The target is the enamine/imine deaminase of Candidatus Lokiarchaeota.

Target sequence: MVKEIISTSNAPKALGPYSQAVKIDKSLYISGQIAIDPKTGDIPEGIEAQTHQIFSNIKAILDSVGFSLSDVVSCDVYMKNLKDFPLMNKIYAEIFDPFCNKSGYPSRATVEVSNIPKGALLEIKTIAIKK

Starting minibinder: GVEFSYKVKGDKLYLRFKVGDKTYNFVFNLQGAKKIKPKLEDYDSDGNKVRIIIHIYKAKTKDKEYDKFWVFIDLYYKGELYMYNFPVKIKKQ

Predicted complex (target, then binder):
Amino acid sequence: MVKEIISTSNAPKALGPYSQAVKIDKSLYISGQIAIDPKTGDIPEGIEAQTHQIFSNIKAILDSVGFSLSDVVSCDVYMKNLKDFPLMNKIYAEIFDPFCNKSGYPSRATVEVSNIPKGALLEIKTIAIKK
Amino acid sequence: GVEFSYKVKGDKLYLRFKVGDKTYNFVFNLQGAKKIKPKLEDYDSDGNKVRIIIHIYKAKTKDKEYDKFWVFIDLYYKGELYMYNFPVKIKKQ
């Protein structure tokens, strides 16, 4: 069993006692992502833009270890307000649909939470496994 | 492969994609725009699907000289997703 601490400058850096991602053999555990643009530190307004930015951050971490979105097996989605679910889900589907006939969709949970760091509208925790 | 470039001239955003043997050009007038969401689906000469989804969202800002927009582009080609995300500014009328 080989544990690797993963960090790429193309995604928001870890600013606390956690790793951006941890890889154990062929499994990658990506820390929860909020919609921070790693180049500017800004969070775009709106659930659609934040969902896009989160997946950009996740993809950067996947790319850094040779994984792809087709390797994602689980997403836990934490939302400030479930009224935004249809718009979040539309972007989510646009991201994964091109991969569904080869890998299927990841498993998913979606829940409403009281607060998310930095006032973000959502956070997504992701696990990927490379065959 | 996939090549992408953009430029802003006046209130217009120009996007250019080269995808395999195909070239796609888009021009968007951002003056007064709030949200622009075009989608293109096509095929290259070998039958590989090209899918380009563009989302342009106007940012809320109190800047007196410029409007700011967030541009998110998802391009699917040959089993890969290419993402291009960047802000743009145009001068207010």
């Amino acid at each position: 069993m080989v544990k690797e601490i993963i960090s790429t400058s193309n995604a928001p850096k870890a600013l606390g006692p956690y790793s951006q991602a941890v890889k154990i053999d062929k499994s990658l555990y990506i820390s929860g992502q909020i919609a921070i643009d790693p180049k500017t530190g800004d969070i775009p307004e709106g659930i659609e833009a934040q969902t896009h930015q989160i997946f950009s951050n996740i993809k950067a971490i996947l790319d850094s270890v040779g994984f792809s979105l087709s390797d994602v097996v689980s997403c836990d989605v934490y939302m400030k307000n479930l009224k935004d679910f249809p718009l979040m889900n539309k972007i989510y589907a646009e991201i994964f649909d091109p991969f569904c006939n080869k890998s299927g969709y990841p498993s998913r949970a979606t829940v409403e939470v009281s607060n998310i760091p930095k006032g973000a509208l959502l956070e997504i925790k992701t696990i990927a496994i490379k065959k | 492969g996939v090549e992408f470039s953009y430029k802003v001239k006046g209130d217009k955003l120009y996007l250019r994609f080269k995808v395999g043997d195909k070239t796609y050009n888009f021009v968007f007038n951002l003056q007064g725009a709030k949200k622009i969401k075009p989608k293109l689906e096509d095929y290259d000469s070998d039958g590989n699907k090209v899918r380009i989804i563009i989302h342009i969202y106007k940012a809320k800002t109190k800047d007196k000289e410029y409007d700011k927009f967030w541009v998110f582009i998802d391009l699917y080609y040959k089993g890969e997703l290419y993402m291009y995300n960047f802000p743009v500014k145009i001068k207010k009328q």

Every structure and binding outcome described here was computed, and none was measured.

## Mutant 1: Y57E/M83A

The binder was altered by Y57E/M83A, and its predicted grip loosened drastically. Binder Y57 had rested against target E48 and A49, and binder M83 against target F55, S56 and K59. The mutant could not be placed reliably on the target. Losing both large side chains, and putting an acid near target E48, could explain that.

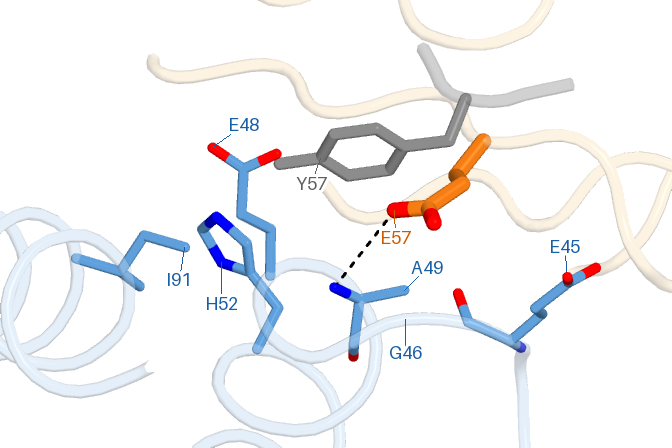
Y57E near target E48, A49 and H52, with the old side chain gray, the new one orange and target residues blue. Each close-up shows one of several predicted models, with close polar atoms joined by dashes; some don't hold up in repeat predictions, and the text doesn't count them.

## Mutant 2: R51A/L81E

The R51A/L81E mutant's predicted binding underperformed the parent sequence. Binder R51 had only grazed the target, and alanine lost that contact. Glutamate at binder 81 still held target K59 but gave up leucine's contacts with I95 and F99, a greasy patch that probably suits a charge poorly.

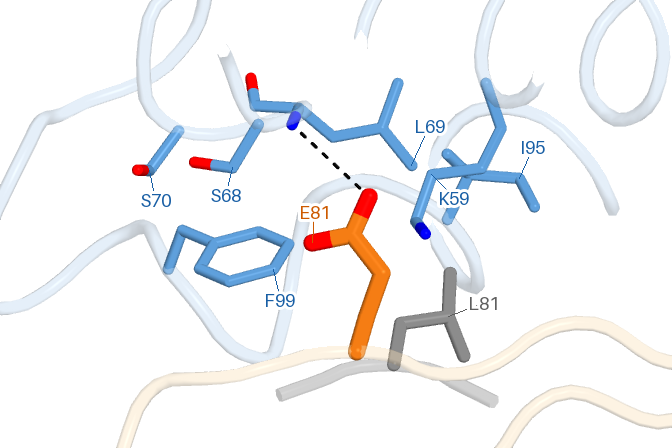
L81E near target K59, I95 and F99.

## Mutant 3: H55F/Y76Q

H55F/Y76Q made for an essentially unchanged binder in the predictions, and was not kept. Binder F55 stayed against target H52, trading histidine's hydrogen bond to E94 for contact with I91. Binder Q76 stayed against target P98, while its hydrogen bond moved from that residue's backbone to E94's. These exchanges may have balanced out.

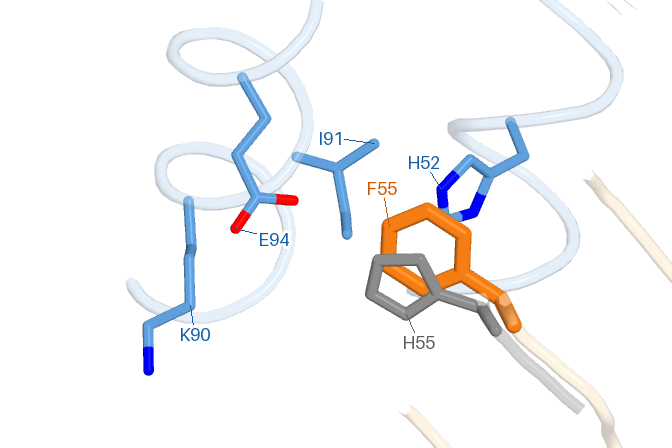
H55F near target H52, I91 and E94.

## Mutant 4: M83I

I'd call M83I a winner for predicted binding, and it became the parent sequence. Isoleucine kept methionine's contacts with target S56 and K59 but no longer reached F55. Hydrogen bonds appeared from binder R51 to the target E94 backbone and from binder N85 to target Q53, while binder L81 stopped leaning on target K59. The local contacts don't explain the gain, which may have come from a shift in seating.

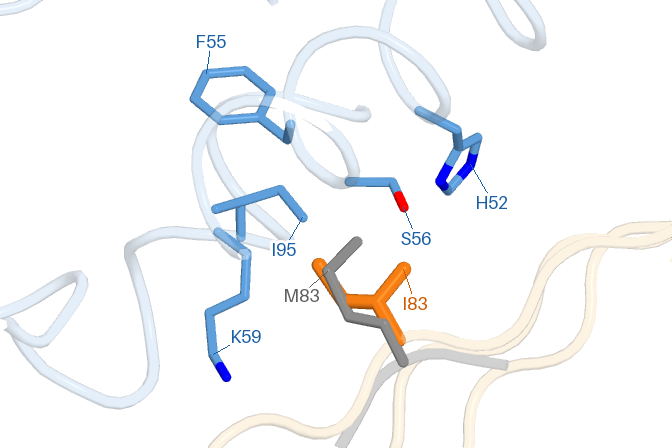
M83I near target F55, S56 and K59.

## Mutant 5: I53N/W70F

With I53N/W70F, the modelled grip weakened. Binder I53 had lain against target E94, which asparagine only brushed. Binder W70 had covered target D42 and P44 and hydrogen-bonded to E45; phenylalanine, smaller and lacking the ring NH, kept only P44. Either loss could have been responsible.

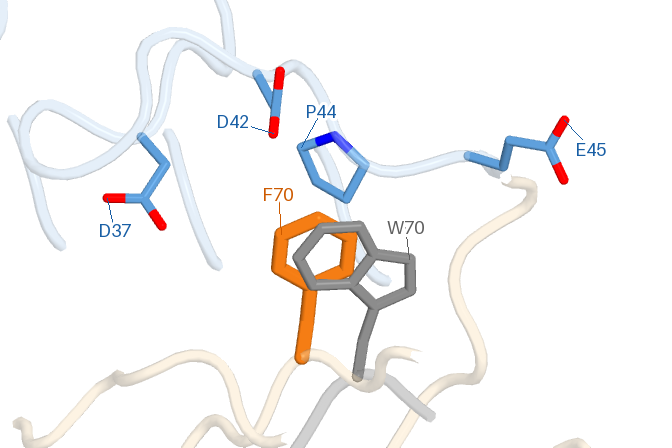
W70F near target D42, P44 and E45.

## Mutant 6: Y57H/E80T

Predicted binding of Y57H/E80T fell far below that of the parent sequence. Binder Y57 had spanned target E48, A49 and H52, whereas histidine reached only E48. Threonine at binder 80 removed a salt bridge to target K59, along with a possible repulsion from D63. Hydrogen bonds from binder W70 and N85 went too. I suspect position 57 needs the larger ring, though the lost salt bridge may share the blame.

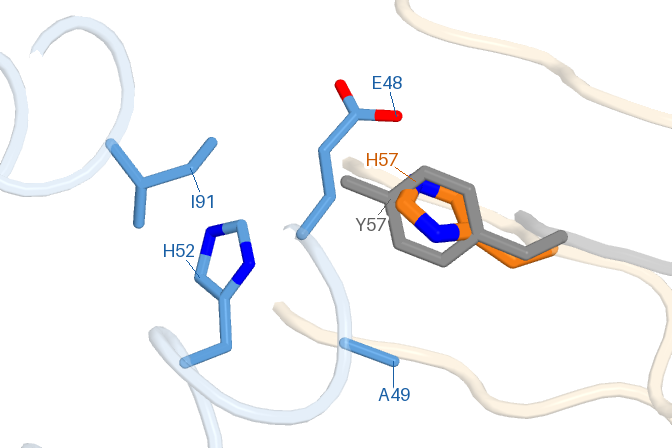
Y57H near target E48, A49 and H52.

## Mutant 7: I53L/H55F

I53L/H55F made for a worse binder by prediction. Binder L53 still met target E94, and binder F55 again exchanged the E94 hydrogen bond for contact with target I91. Binder N85 lost its bond to target Q53. Since H55F had been tolerated earlier, leucine's shape is a suspect, but the partner mutation and the background both differed.

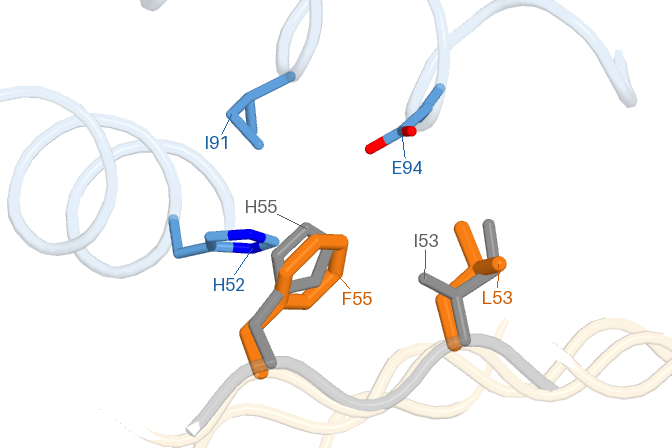
I53L/H55F near target H52, I91 and E94.

## Mutant 8: K35Y/K37R

I'd call K35Y/K37R neutral for predicted binding, so the parent sequence stayed. The salt bridges from binder K35 to target E48 and from binder K37 to target E94 both disappeared. Tyrosine found no lasting partner, and arginine lay against the similarly charged target K90. These loop salt bridges apparently contributed little, as is common where water competes.

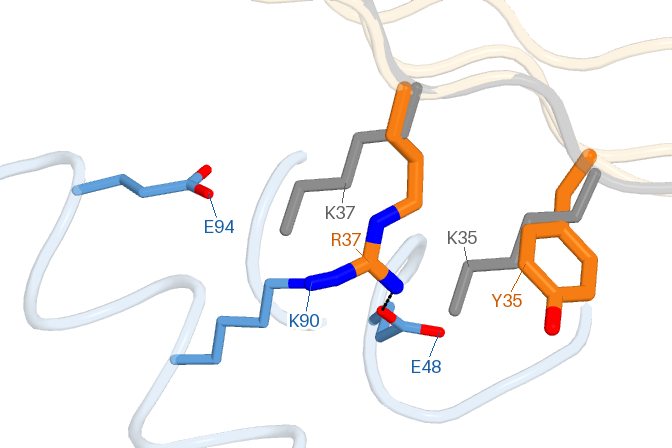
K35Y/K37R near target E48, K90 and E94.

## Mutant 9: D74Y/N85T

D74Y/N85T tightened the predicted grip and was carried forward. Binder D74 had sat unfavorably near target E94; tyrosine removed that charge, lay against target H52 and I95, and hydrogen-bonded to H52. Binder 85 switched from bonding with target Q53 to bonding with and resting against S56. Binder W70 also reached target D37, although it and binder R51 each lost a hydrogen bond. Replacing repulsion with aromatic packing is an attractive explanation, but threonine may have helped too.

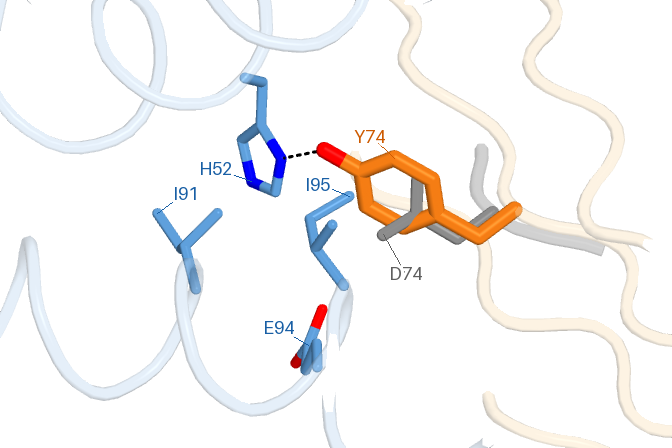
D74Y near target H52, E94 and I95.

## Mutant 10: K37E/A59G

K37E/A59G outperformed the parent sequence in computed binding and replaced it. Reversing the charge at binder 37 relieved repulsion from target K90, but sacrificed the salt bridge to E94 and put an acid near E48. Binder G59 just grazed target E45, where alanine had made no lasting contact. These contacts don't clearly explain the gain, although subsequent models showed binder E37 pairing with target K90.

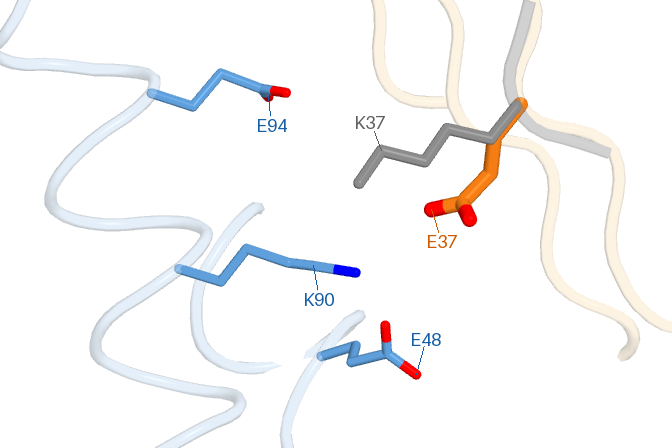
K37E near target E48, K90 and E94.

## Mutant 11: K60H

K60H left predicted binding about where it was, and was not adopted. Histidine, like lysine, lay against target E45 and hydrogen-bonded to it through the backbone. Such a bond needs no particular side chain, which probably explains the tolerance.

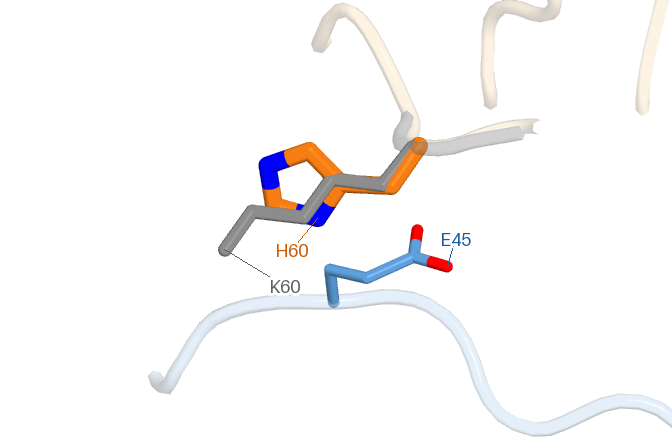
K60H near target E45.

## Mutant 12: Y76A/P87T

I'd call Y76A/P87T a predicted winner, and it became the parent sequence. Alanine at binder 76 kept contact with target P98 but lost tyrosine's contact with F99 and its bond to the E94 backbone. Binder R51 took up that backbone bond and settled against target P98, while binder Y74 gained contact with target E94. Binder 87 only skimmed target D37 before and after. The smaller residue may have made room for its neighbors, or removing proline may have eased the strand.

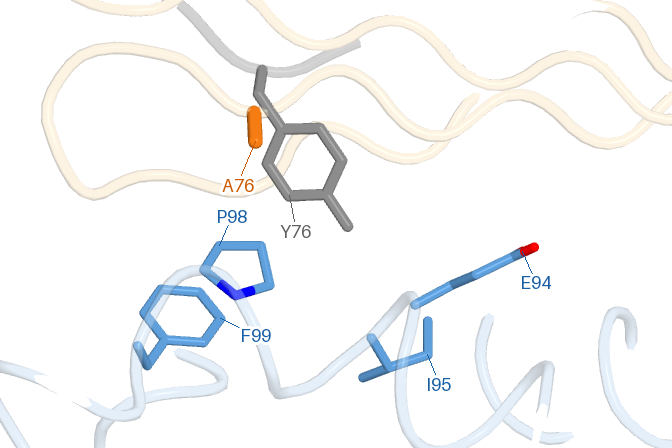
Y76A near target E94, P98 and F99.

## Mutant 13: Y57R/K60R

Y57R/K60R loosened the modelled grip, even though binder R57 formed a salt bridge with target E48 and binder R60 one with target E45. Gone were the tyrosine's packing across target E48, A49 and H52 and its hydrogen bond to H52. Charge pairing seemed a poor substitute for that ring.

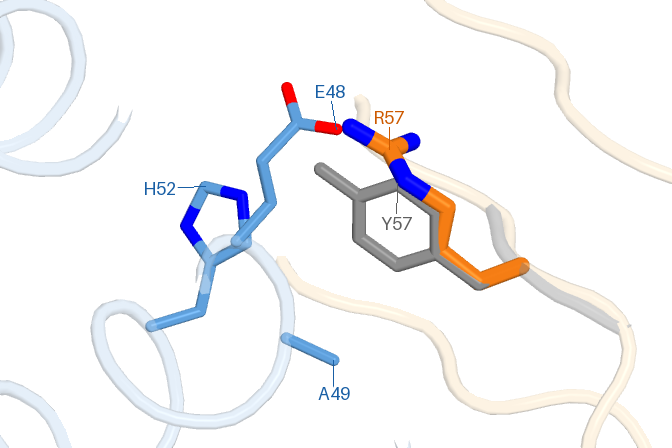
Y57R near target E48, A49 and H52.

## Mutant 14: T87V

The T87V mutant's predicted binding paralleled the parent sequence, which was retained. Both side chains only skimmed target D37, so the threonine hydroxyl probably mattered little at this edge.

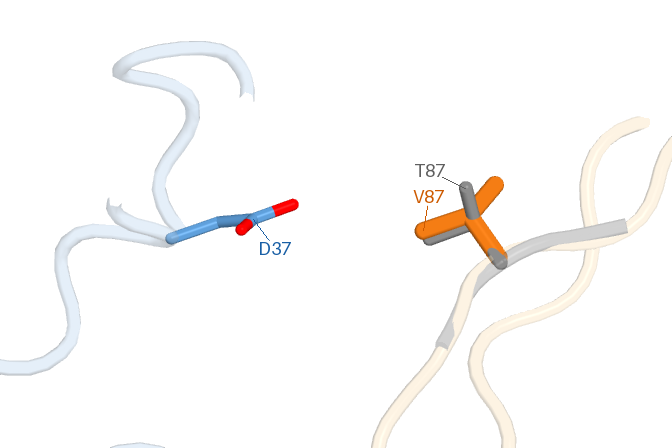
T87V near target D37.

## Mutant 15: Y74H/I83Q

Y74H/I83Q made for a weaker predicted binder. Binder H74 hydrogen-bonded to target H52 and E94 and still met I95, but lost tyrosine's packing against H52 and E94. Binder Q83 kept contact with target K59 and lost S56. Here too, an added polar bond apparently could not repay lost packing.

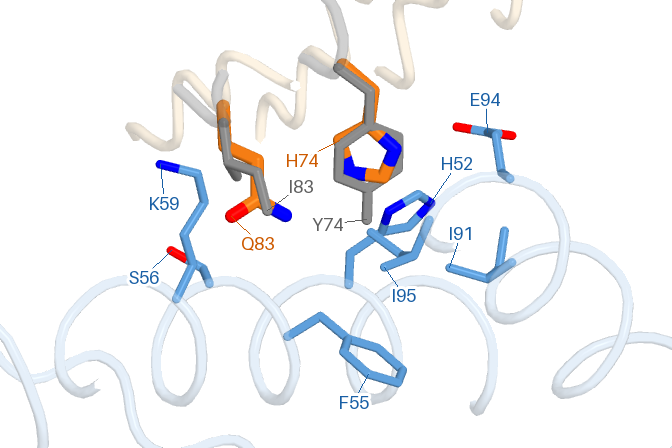
Y74H/I83Q near target H52, S56, K59, E94 and I95.

## Mutant 16: D11S/A76S

I'd call D11S/A76S neutral in the predictions, and it was not kept. Binder 11 had no persistent target contact in either form. Serine at binder 76 met target P98 as alanine had, suggesting that a small side chain suffices.

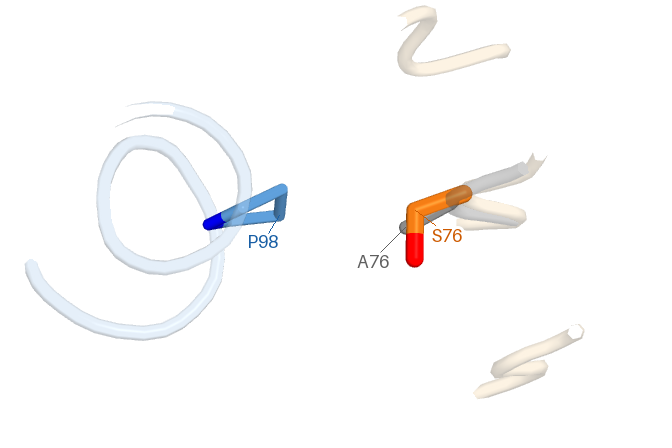
A76S near target P98.

## Mutant 17: E65N/I83M

E65N/I83M left the expected grip about the same, so the parent sequence stood. Binder 65 made no lasting contact either way. Methionine at binder 83 kept target K59 and traded S56 for F55 and I95. Isoleucine's earlier advantage may therefore have depended on its surroundings.

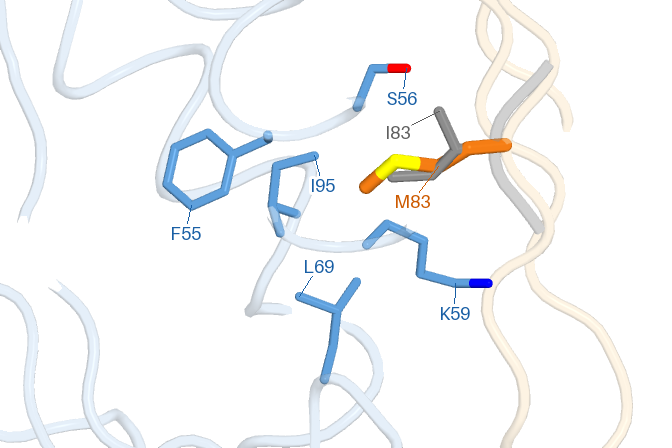
I83M near target F55, S56, K59 and I95.

## Mutant 18: E37R/F72L

E37R/F72L badly underperformed the parent sequence in predicted binding. Arginine at binder 37 turned a salt bridge with target K90 into a like-charge encounter. Binder L72 kept phenylalanine's contacts with target A49 and H52 but lost Q53, and binder T85 came away from target S56. Arginine at 37 had been tolerated in mutant 8, so I suspect the lost ring, though the mutations were not separated.

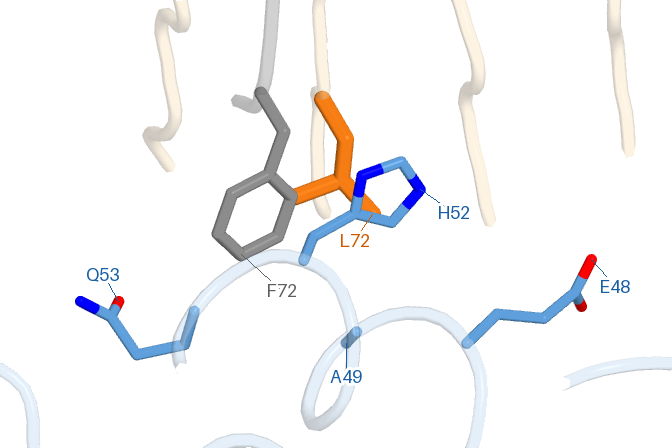
F72L near target A49, H52 and Q53.

## What the target wants

The best design overall was mutant 12, carrying K37E/A59G/D74Y/Y76A/M83I/N85T/P87T. It was predicted to bind far better than the starting design, with a confidently modelled interface.

Final sequence: GVEFSYKVKGDKLYLRFKVGDKTYNFVFNLQGAKKIEPKLEDYDSDGNKVRIIIHIYKGKTKDKEYDKFWVFIYLAYKGELYIYTFTVKIKKQ

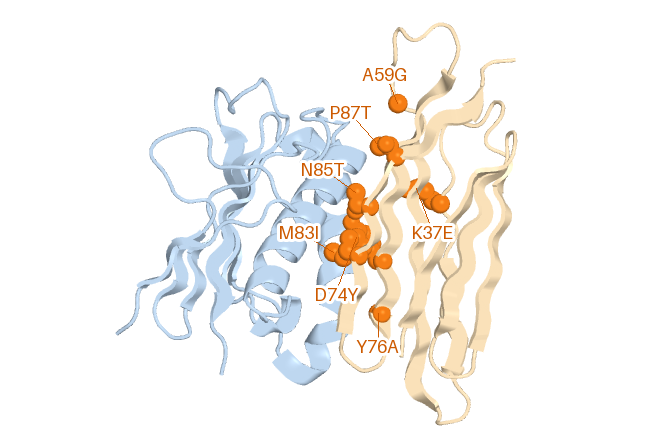
The final complex, with the target pale blue, the binder pale orange and side chains that differ from the start as orange spheres.

The predictions favor a binder sheet that lays large rings across the target's helices. Binder Y57, F72 and Y74 surround target H52, with H55 alongside, and together they reach target A49, Q53, E94 and I95. Binder W70 covers the target loop around D42 to P44. Aliphatic side chains appear to suit the flanks: binder I53 against target E94, L81 against I95 and F99, and isoleucine or methionine at 83 against K59.

Mostly on the evidence of paired mutations, the predictions also favor a small residue at binder 76 facing target P98, threonine at 85 bonding to target S56, and glutamate at 37 near target K90. Binder 35, 60 and 87 look more forgiving. They argue against acids beside target E94 or the I95 and F99 patch, against shrinking the rings at binder 57, 70, 72 and 74, and against giving up broad packing for an extra salt bridge or hydrogen bond.